The starting design was a 126-residue nanobody that sat against a helical face of its target, a GYD family protein, using all three CDR loops. Every structure and outcome here was predicted by computer, and none was tested at the bench.

Target: MPHYVALLNWTEQGIRSVKETVKRAENAKAMARKLGGKLDVWYTMGKHDIVSIIEMPSDEAYNKFAVWLGSQGNVRTTTLKAWPQEEMSKIIDGLP

Starting nanobody: QVQLVESGGGLVQAGDSLRLSCAASGRIDDILAMAWFRQAPGKEREFVAAIFWENGSTYYADSVRGRFTISKDNAKNTVNLRMNSLKSEDTAIYYCAALEIGGNFNLDEPGGYNYWGQGTQVTVSS

Numbering runs sequentially along each chain, not by an antibody scheme. CDR1 reached the target's Asn27 and Lys34, while CDR2 met its Lys23, Glu26 and Arg33. CDR3 lay along the same helix, from Lys23 to Met31, and also touched target Trp68. Each mutant was made from, and compared with, the best nanobody so far, the template.

Let's begin with p.Glu54Phe, which replaced a glutamate that lay against target Arg33 and formed a salt bridge with it. Predicted binding hardly changed, and the template stayed. The phenylalanine still leaned on Arg33, so either the charge pair was worth little or the ring made up for it.

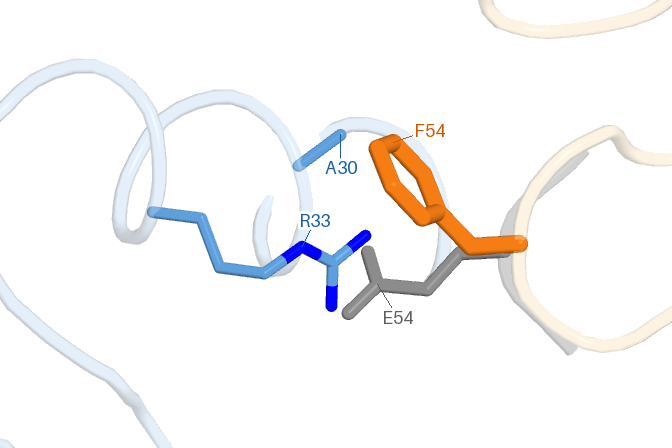
The swap p.Glu54Phe beside target Ala30 and Arg33, with the old side chain gray, the new one orange and target residues blue. In every panel, a dashed line is a polar contact in that particular model; some don't hold up in repeat predictions, and the text doesn't count them.

The swap p.Gly102Met altered a CDR3 glycine whose backbone hydrogen-bonded to target Asn27 and Trp68. The target was predicted to find this a far looser partner. No reliable docking emerged, probably because a backbone so close to the target leaves no room for a side chain.

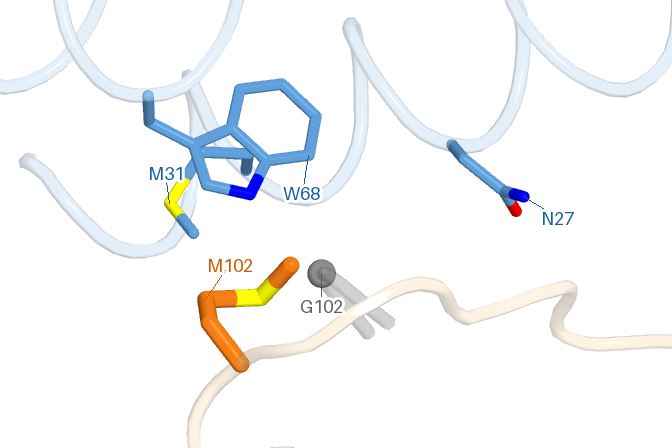
The swap p.Gly102Met with target Asn27, Met31 and Trp68.

The next mutant combined p.Met34Val, p.Glu54Asp and p.Ser57Arg. Of the old residues, only Glu54 held the target steadily, at Arg33. In silico, affinity rose, and this became the template. Asp54 kept the salt bridge, Val34 made no lasting contact, and Arg57 rested against target Val22 while pairing with target Glu26. The arginine's long stem and positive tip seemed the likeliest source of the gain, though it was not tested alone.

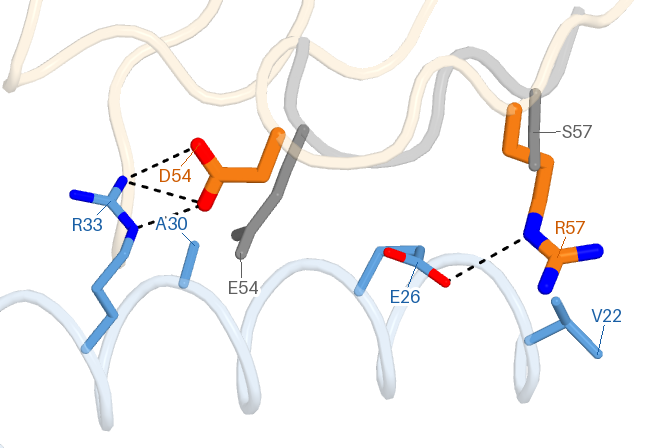
The swaps p.Glu54Asp and p.Ser57Arg with target Val22, Glu26, Ala30 and Arg33.

Consider p.Asn104Leu, p.Phe105Leu and p.Leu107Met, all in CDR3. Asn104 had grazed target Gln72, Phe105 had covered target Lys23 and Asn27, and Leu107 had flanked the same lysine. Together the swaps hurt predicted binding. None of the replacements held a steady contact, suggesting that this patch needed a particular shape as well as hydrophobicity.

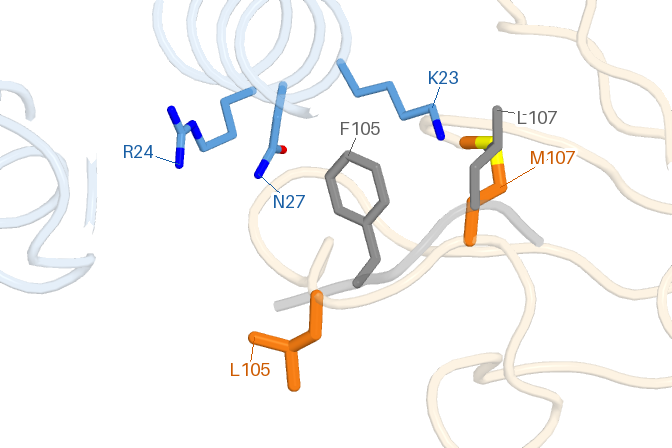
The swaps p.Phe105Leu and p.Leu107Met with target Lys23, Arg24 and Asn27.

The swaps p.Asp30Asn, p.Leu32Met and p.Gly102Ser changed, respectively, the salt-bridge partner of target Lys34, a leucine against target Asn27, and the glycine bonded to target Asn27 and Trp68. The modelled result was a much looser partner, with no dependable placement. Crowding at binder position 102 may have been enough, although the lost charge could have contributed.

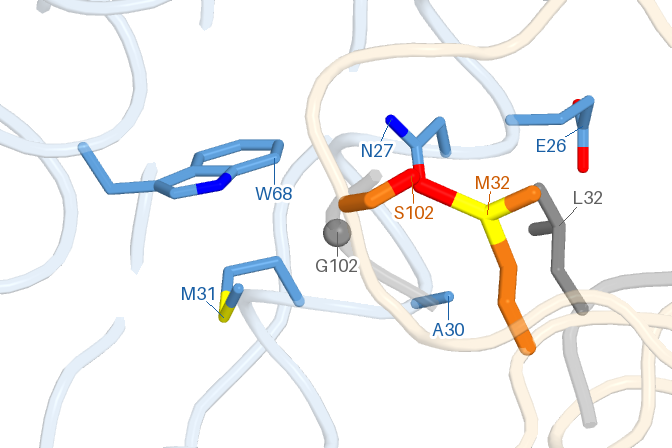
The swaps p.Gly102Ser and p.Leu32Met near target Asn27, Ala30, Met31 and Trp68.

With p.Gly102Thr, only the glycine bonded to target Asn27 and Trp68 changed. Computed affinity fell steeply, and the binding mode became uncertain. Threonine branches right beside the backbone, so it plausibly crowded the target or distorted the loop.

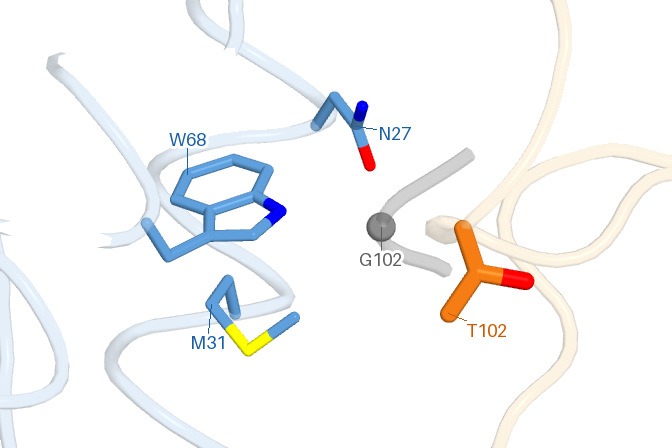
The swap p.Gly102Thr, overlaid on the template's pose, with target Asn27, Met31 and Trp68.

Now take p.Phe52Asn, p.Asp54Phe and p.Leu107Met. Phe52 had lain across target Lys23 and Glu26, Asp54 had paired with target Arg33, and Leu107 had touched Lys23. Predicted binding suffered badly, and the nanobody could not be placed with confidence. Since phenylalanine had been tolerated at position 54, losing the ring at 52 was a stronger suspect, though Met107 was not cleared.

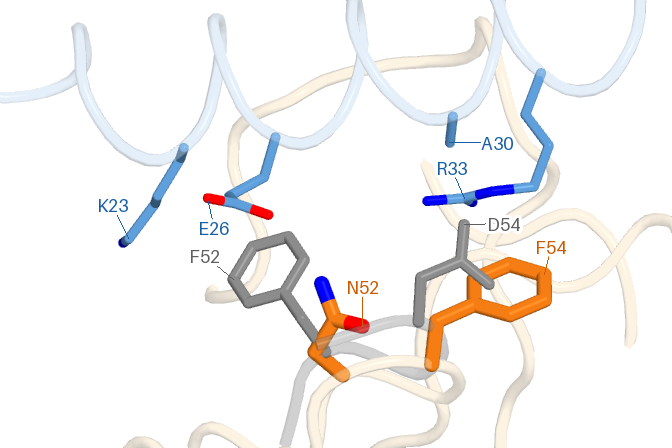
The swaps p.Asp54Phe and p.Phe52Asn with target Lys23, Glu26, Ala30 and Arg33.

Another mutant carried p.Asp54Ile, p.Ile101Lys and p.Asn104Gln. The old residues had, in turn, paired with target Arg33, nestled against target Ala30 and Met31, and brushed target Gln72. The target was expected to hold this one far more loosely. There was no trustworthy complex to inspect, but a lysine on a hydrophobic patch near the target's positive Arg33 and Lys34 would probably be costly.

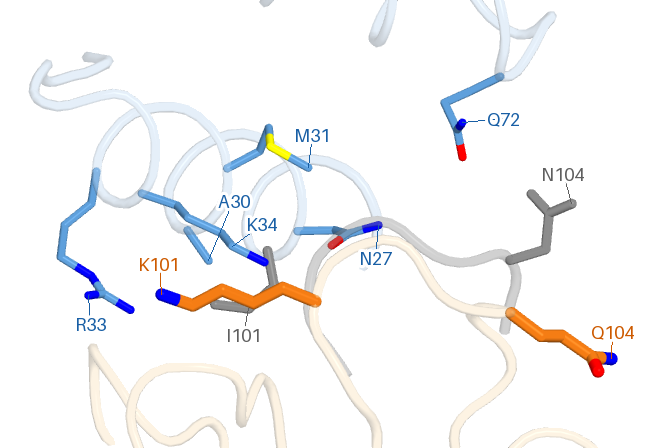
The swaps p.Ile101Lys and p.Asn104Gln, overlaid on the template's pose, near target Ala30, Met31, Lys34 and Gln72.

The swap p.Leu107Ser put a small polar residue where leucine had pressed on target Lys23. In silico, it lowered affinity. The serine hydrogen-bonded to that lysine, but binder Phe105 lost its contact with target Asn27, and binder Asp108 came near the like-charged target Glu20. The new bond apparently could not repay the lost packing and added repulsion.

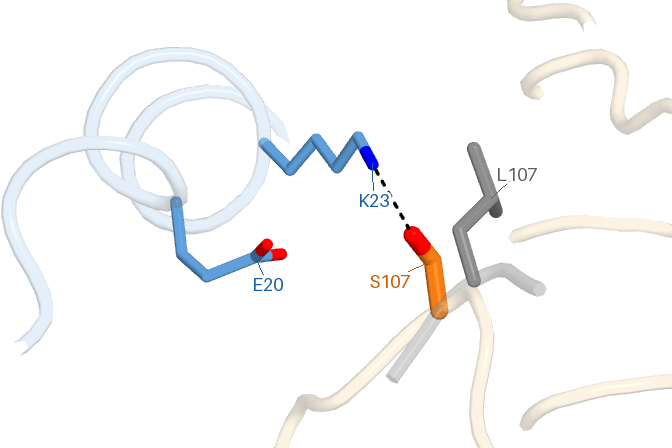
The swap p.Leu107Ser with target Glu20 and Lys23.

Let's turn to p.Leu32Ala, p.Phe52Tyr and p.Asn55Ile. Leu32 had touched target Asn27, Phe52 had covered target Lys23 and Glu26, and Asn55 had hydrogen-bonded to that glutamate. The combination greatly weakened predicted binding and left no convincing arrangement. A shortened side chain, an added hydroxyl and a lost hydrogen bond could each have played a part.

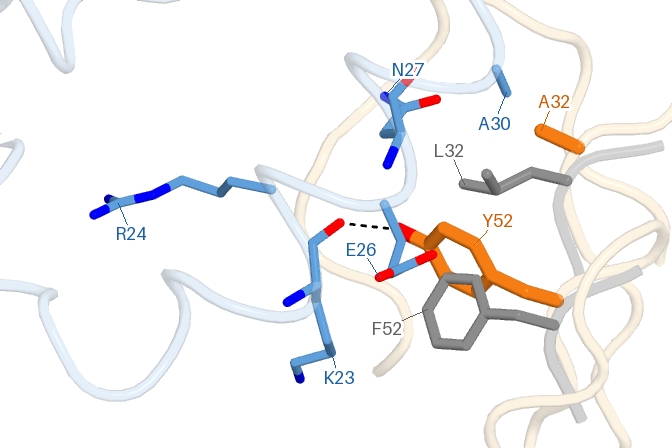
The swaps p.Phe52Tyr and p.Leu32Ala near target Lys23, Glu26 and Asn27.

The swap p.Phe105Trp enlarged the ring lying over target Lys23 and Asn27. It made a far looser partner in the prediction. The tryptophan settled against target Arg24 instead, presumably because it was too large for the phenylalanine's niche.

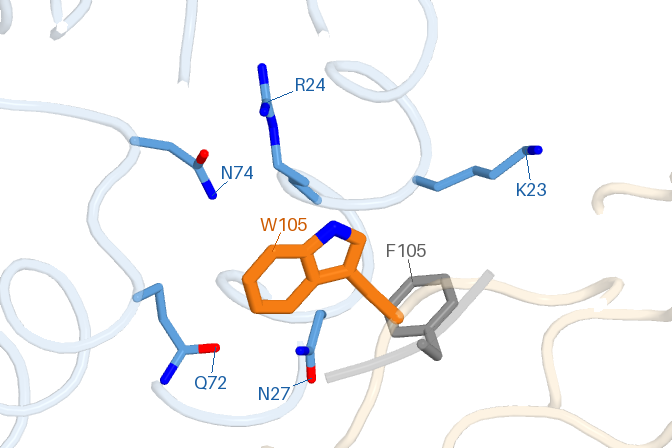
The swap p.Phe105Trp near target Lys23, Arg24 and Asn27.

Then came p.Val34Ile, p.Arg57Ser and p.Asn114Asp. Only Arg57 had engaged the target steadily, at Val22 and Glu26. Computed affinity dropped sharply. None of the new residues made a lasting contact, which fitted the idea that the arginine mattered, although indirect effects of the other swaps remained possible.

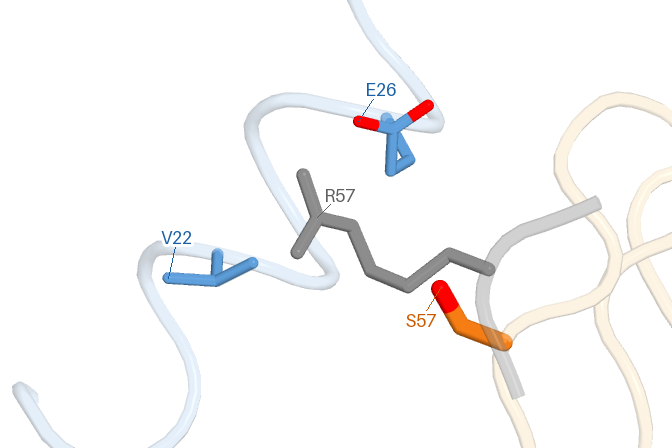
The swap p.Arg57Ser with target Val22 and Glu26.

Consider next p.Phe52Thr, p.Asp54Met and p.Arg57Ser, which replaced CDR2's ring over target Lys23 and Glu26 and its salt-bridge partners for target Arg33 and Glu26. Predicted binding was severely impaired, with no credible docking. Removing so much of one loop's grip was the probable cause, but the blame could not be divided.

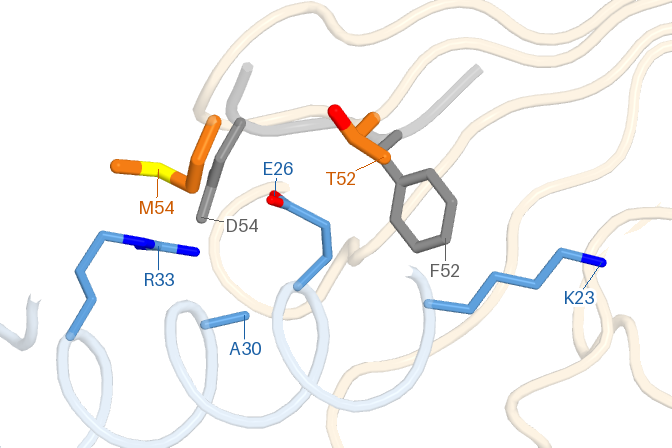
The swaps p.Asp54Met and p.Phe52Thr with target Lys23, Glu26, Ala30 and Arg33.

The swaps p.Asp30Glu, p.Phe52Ile and p.Phe105Val changed the partner of target Lys34 and both phenylalanines beside target Lys23. The target was predicted to find this mutant a much looser partner. Glu30 kept the salt bridge and Val105 touched target Lys23, Arg24 and Asn27, but Ile52 only skimmed target Glu26. Branched side chains seemed poor substitutes for broad rings, even where contacts survived.

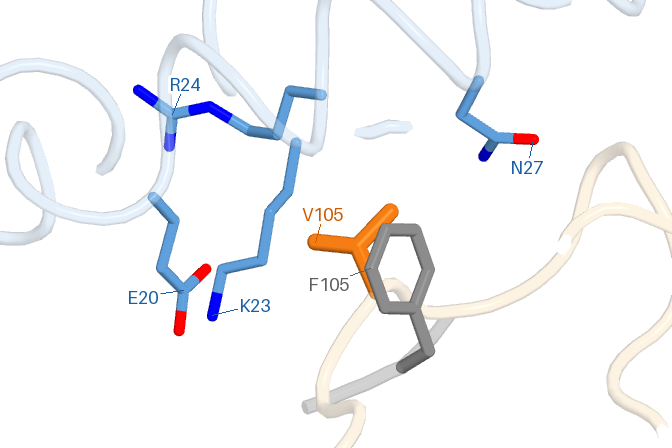
The swap p.Phe105Val with target Glu20, Lys23, Arg24 and Asn27.

On its own, p.Phe52Leu replaced the ring across target Lys23 and Glu26 with an aliphatic group. In silico, affinity fell a long way, and the nanobody's position was left in doubt. Hydrophobicity was evidently insufficient; the flat ring probably fitted the stems of those charged residues better.

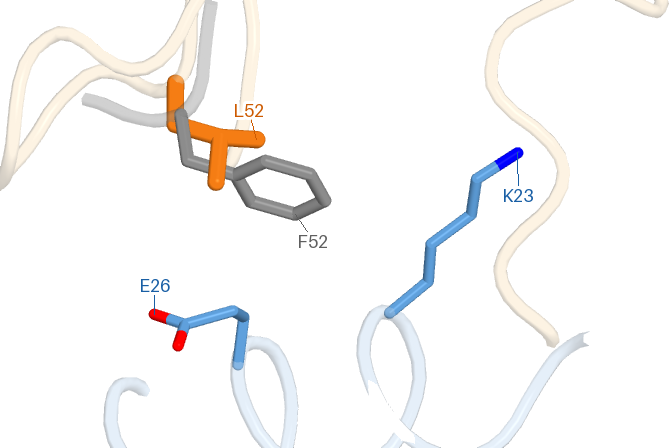
The swap p.Phe52Leu with target Lys23 and Glu26.

Now for p.Gly102Gln, which added a flexible polar side chain where the backbone bonded to target Asn27 and Trp68. It did great harm to predicted binding and yielded no reliable complex. Glutamine thus behaved like methionine and threonine, pointing to a need for glycine's small size or backbone freedom.

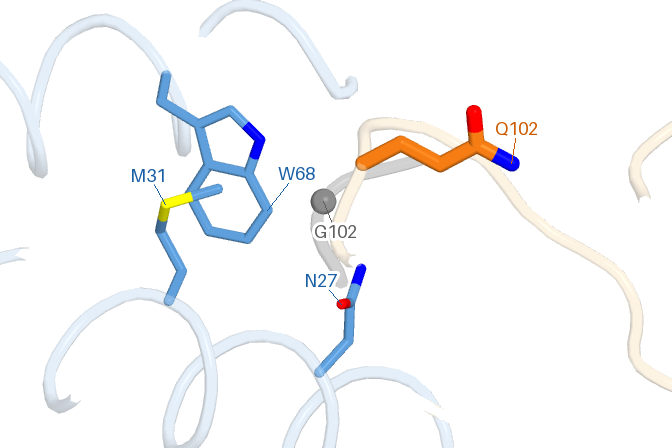
The swap p.Gly102Gln with target Asn27, Met31 and Trp68.

The swap p.Asn55Ser shortened the CDR2 residue that hydrogen-bonded to target Glu26. The target was predicted to find this a tighter partner, and it became the template. Serine bonded to the same glutamate, so the contacts alone did not explain the gain.

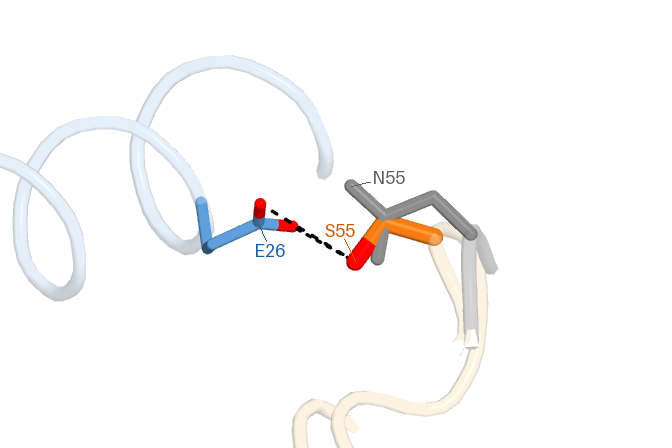
The swap p.Asn55Ser with target Glu26.

The swap p.Gly111Glu changed a CDR3 glycine that had no steady hold on the target. In silico, affinity was about the same, and the template stayed. The glutamate made no lasting contact either, consistent with a position outside the interface.

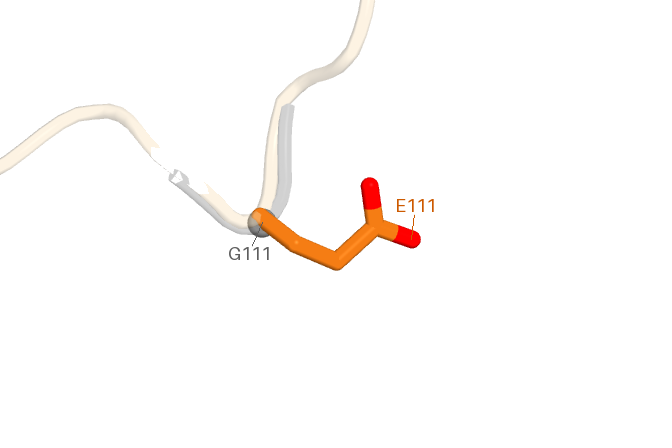
The swap p.Gly111Glu, with no target residue near enough to be drawn.

The best design overall carried p.Met34Val, p.Glu54Asp, p.Asn55Ser and p.Ser57Arg. It ranked far above the start in predicted binding, with a confidently modelled interface.

Best nanobody: QVQLVESGGGLVQAGDSLRLSCAASGRIDDILAVAWFRQAPGKEREFVAAIFWDSGRTYYADSVRGRFTISKDNAKNTVNLRMNSLKSEDTAIYYCAALEIGGNFNLDEPGGYNYWGQGTQVTVSS

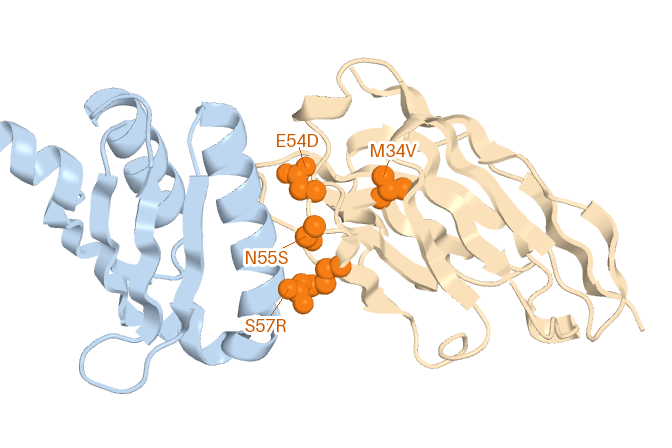
The whole final complex, with the target pale blue, the binder pale orange and side chains that differ from the start as orange spheres.

For this target, the predictions favored a binder that surrounded target Lys23 with Phe52, Tyr59, Phe105 and Leu107, laid Leu32 against target Asn27, and covered target Ala30 and Met31 with hydrophobic Ile101. Binder Gly102 and Gly103 brought the backbone close enough to bond to Asn27, with Gly102 also reaching target Trp68. Around that core, the preferred design met target Glu26 with a small hydrogen-bond donor at 55 and arginine at 57. Its acidic residues at 30 and 54 faced target Lys34 and Arg33, though the charge at 54 appeared dispensable. The predictions argued most directly against adding a side chain at binder position 102, losing the ring at 52, enlarging the ring at 105, or making 107 small and polar. Charging 101 or giving up Arg57 also looked unwise, but that evidence came only from combined swaps.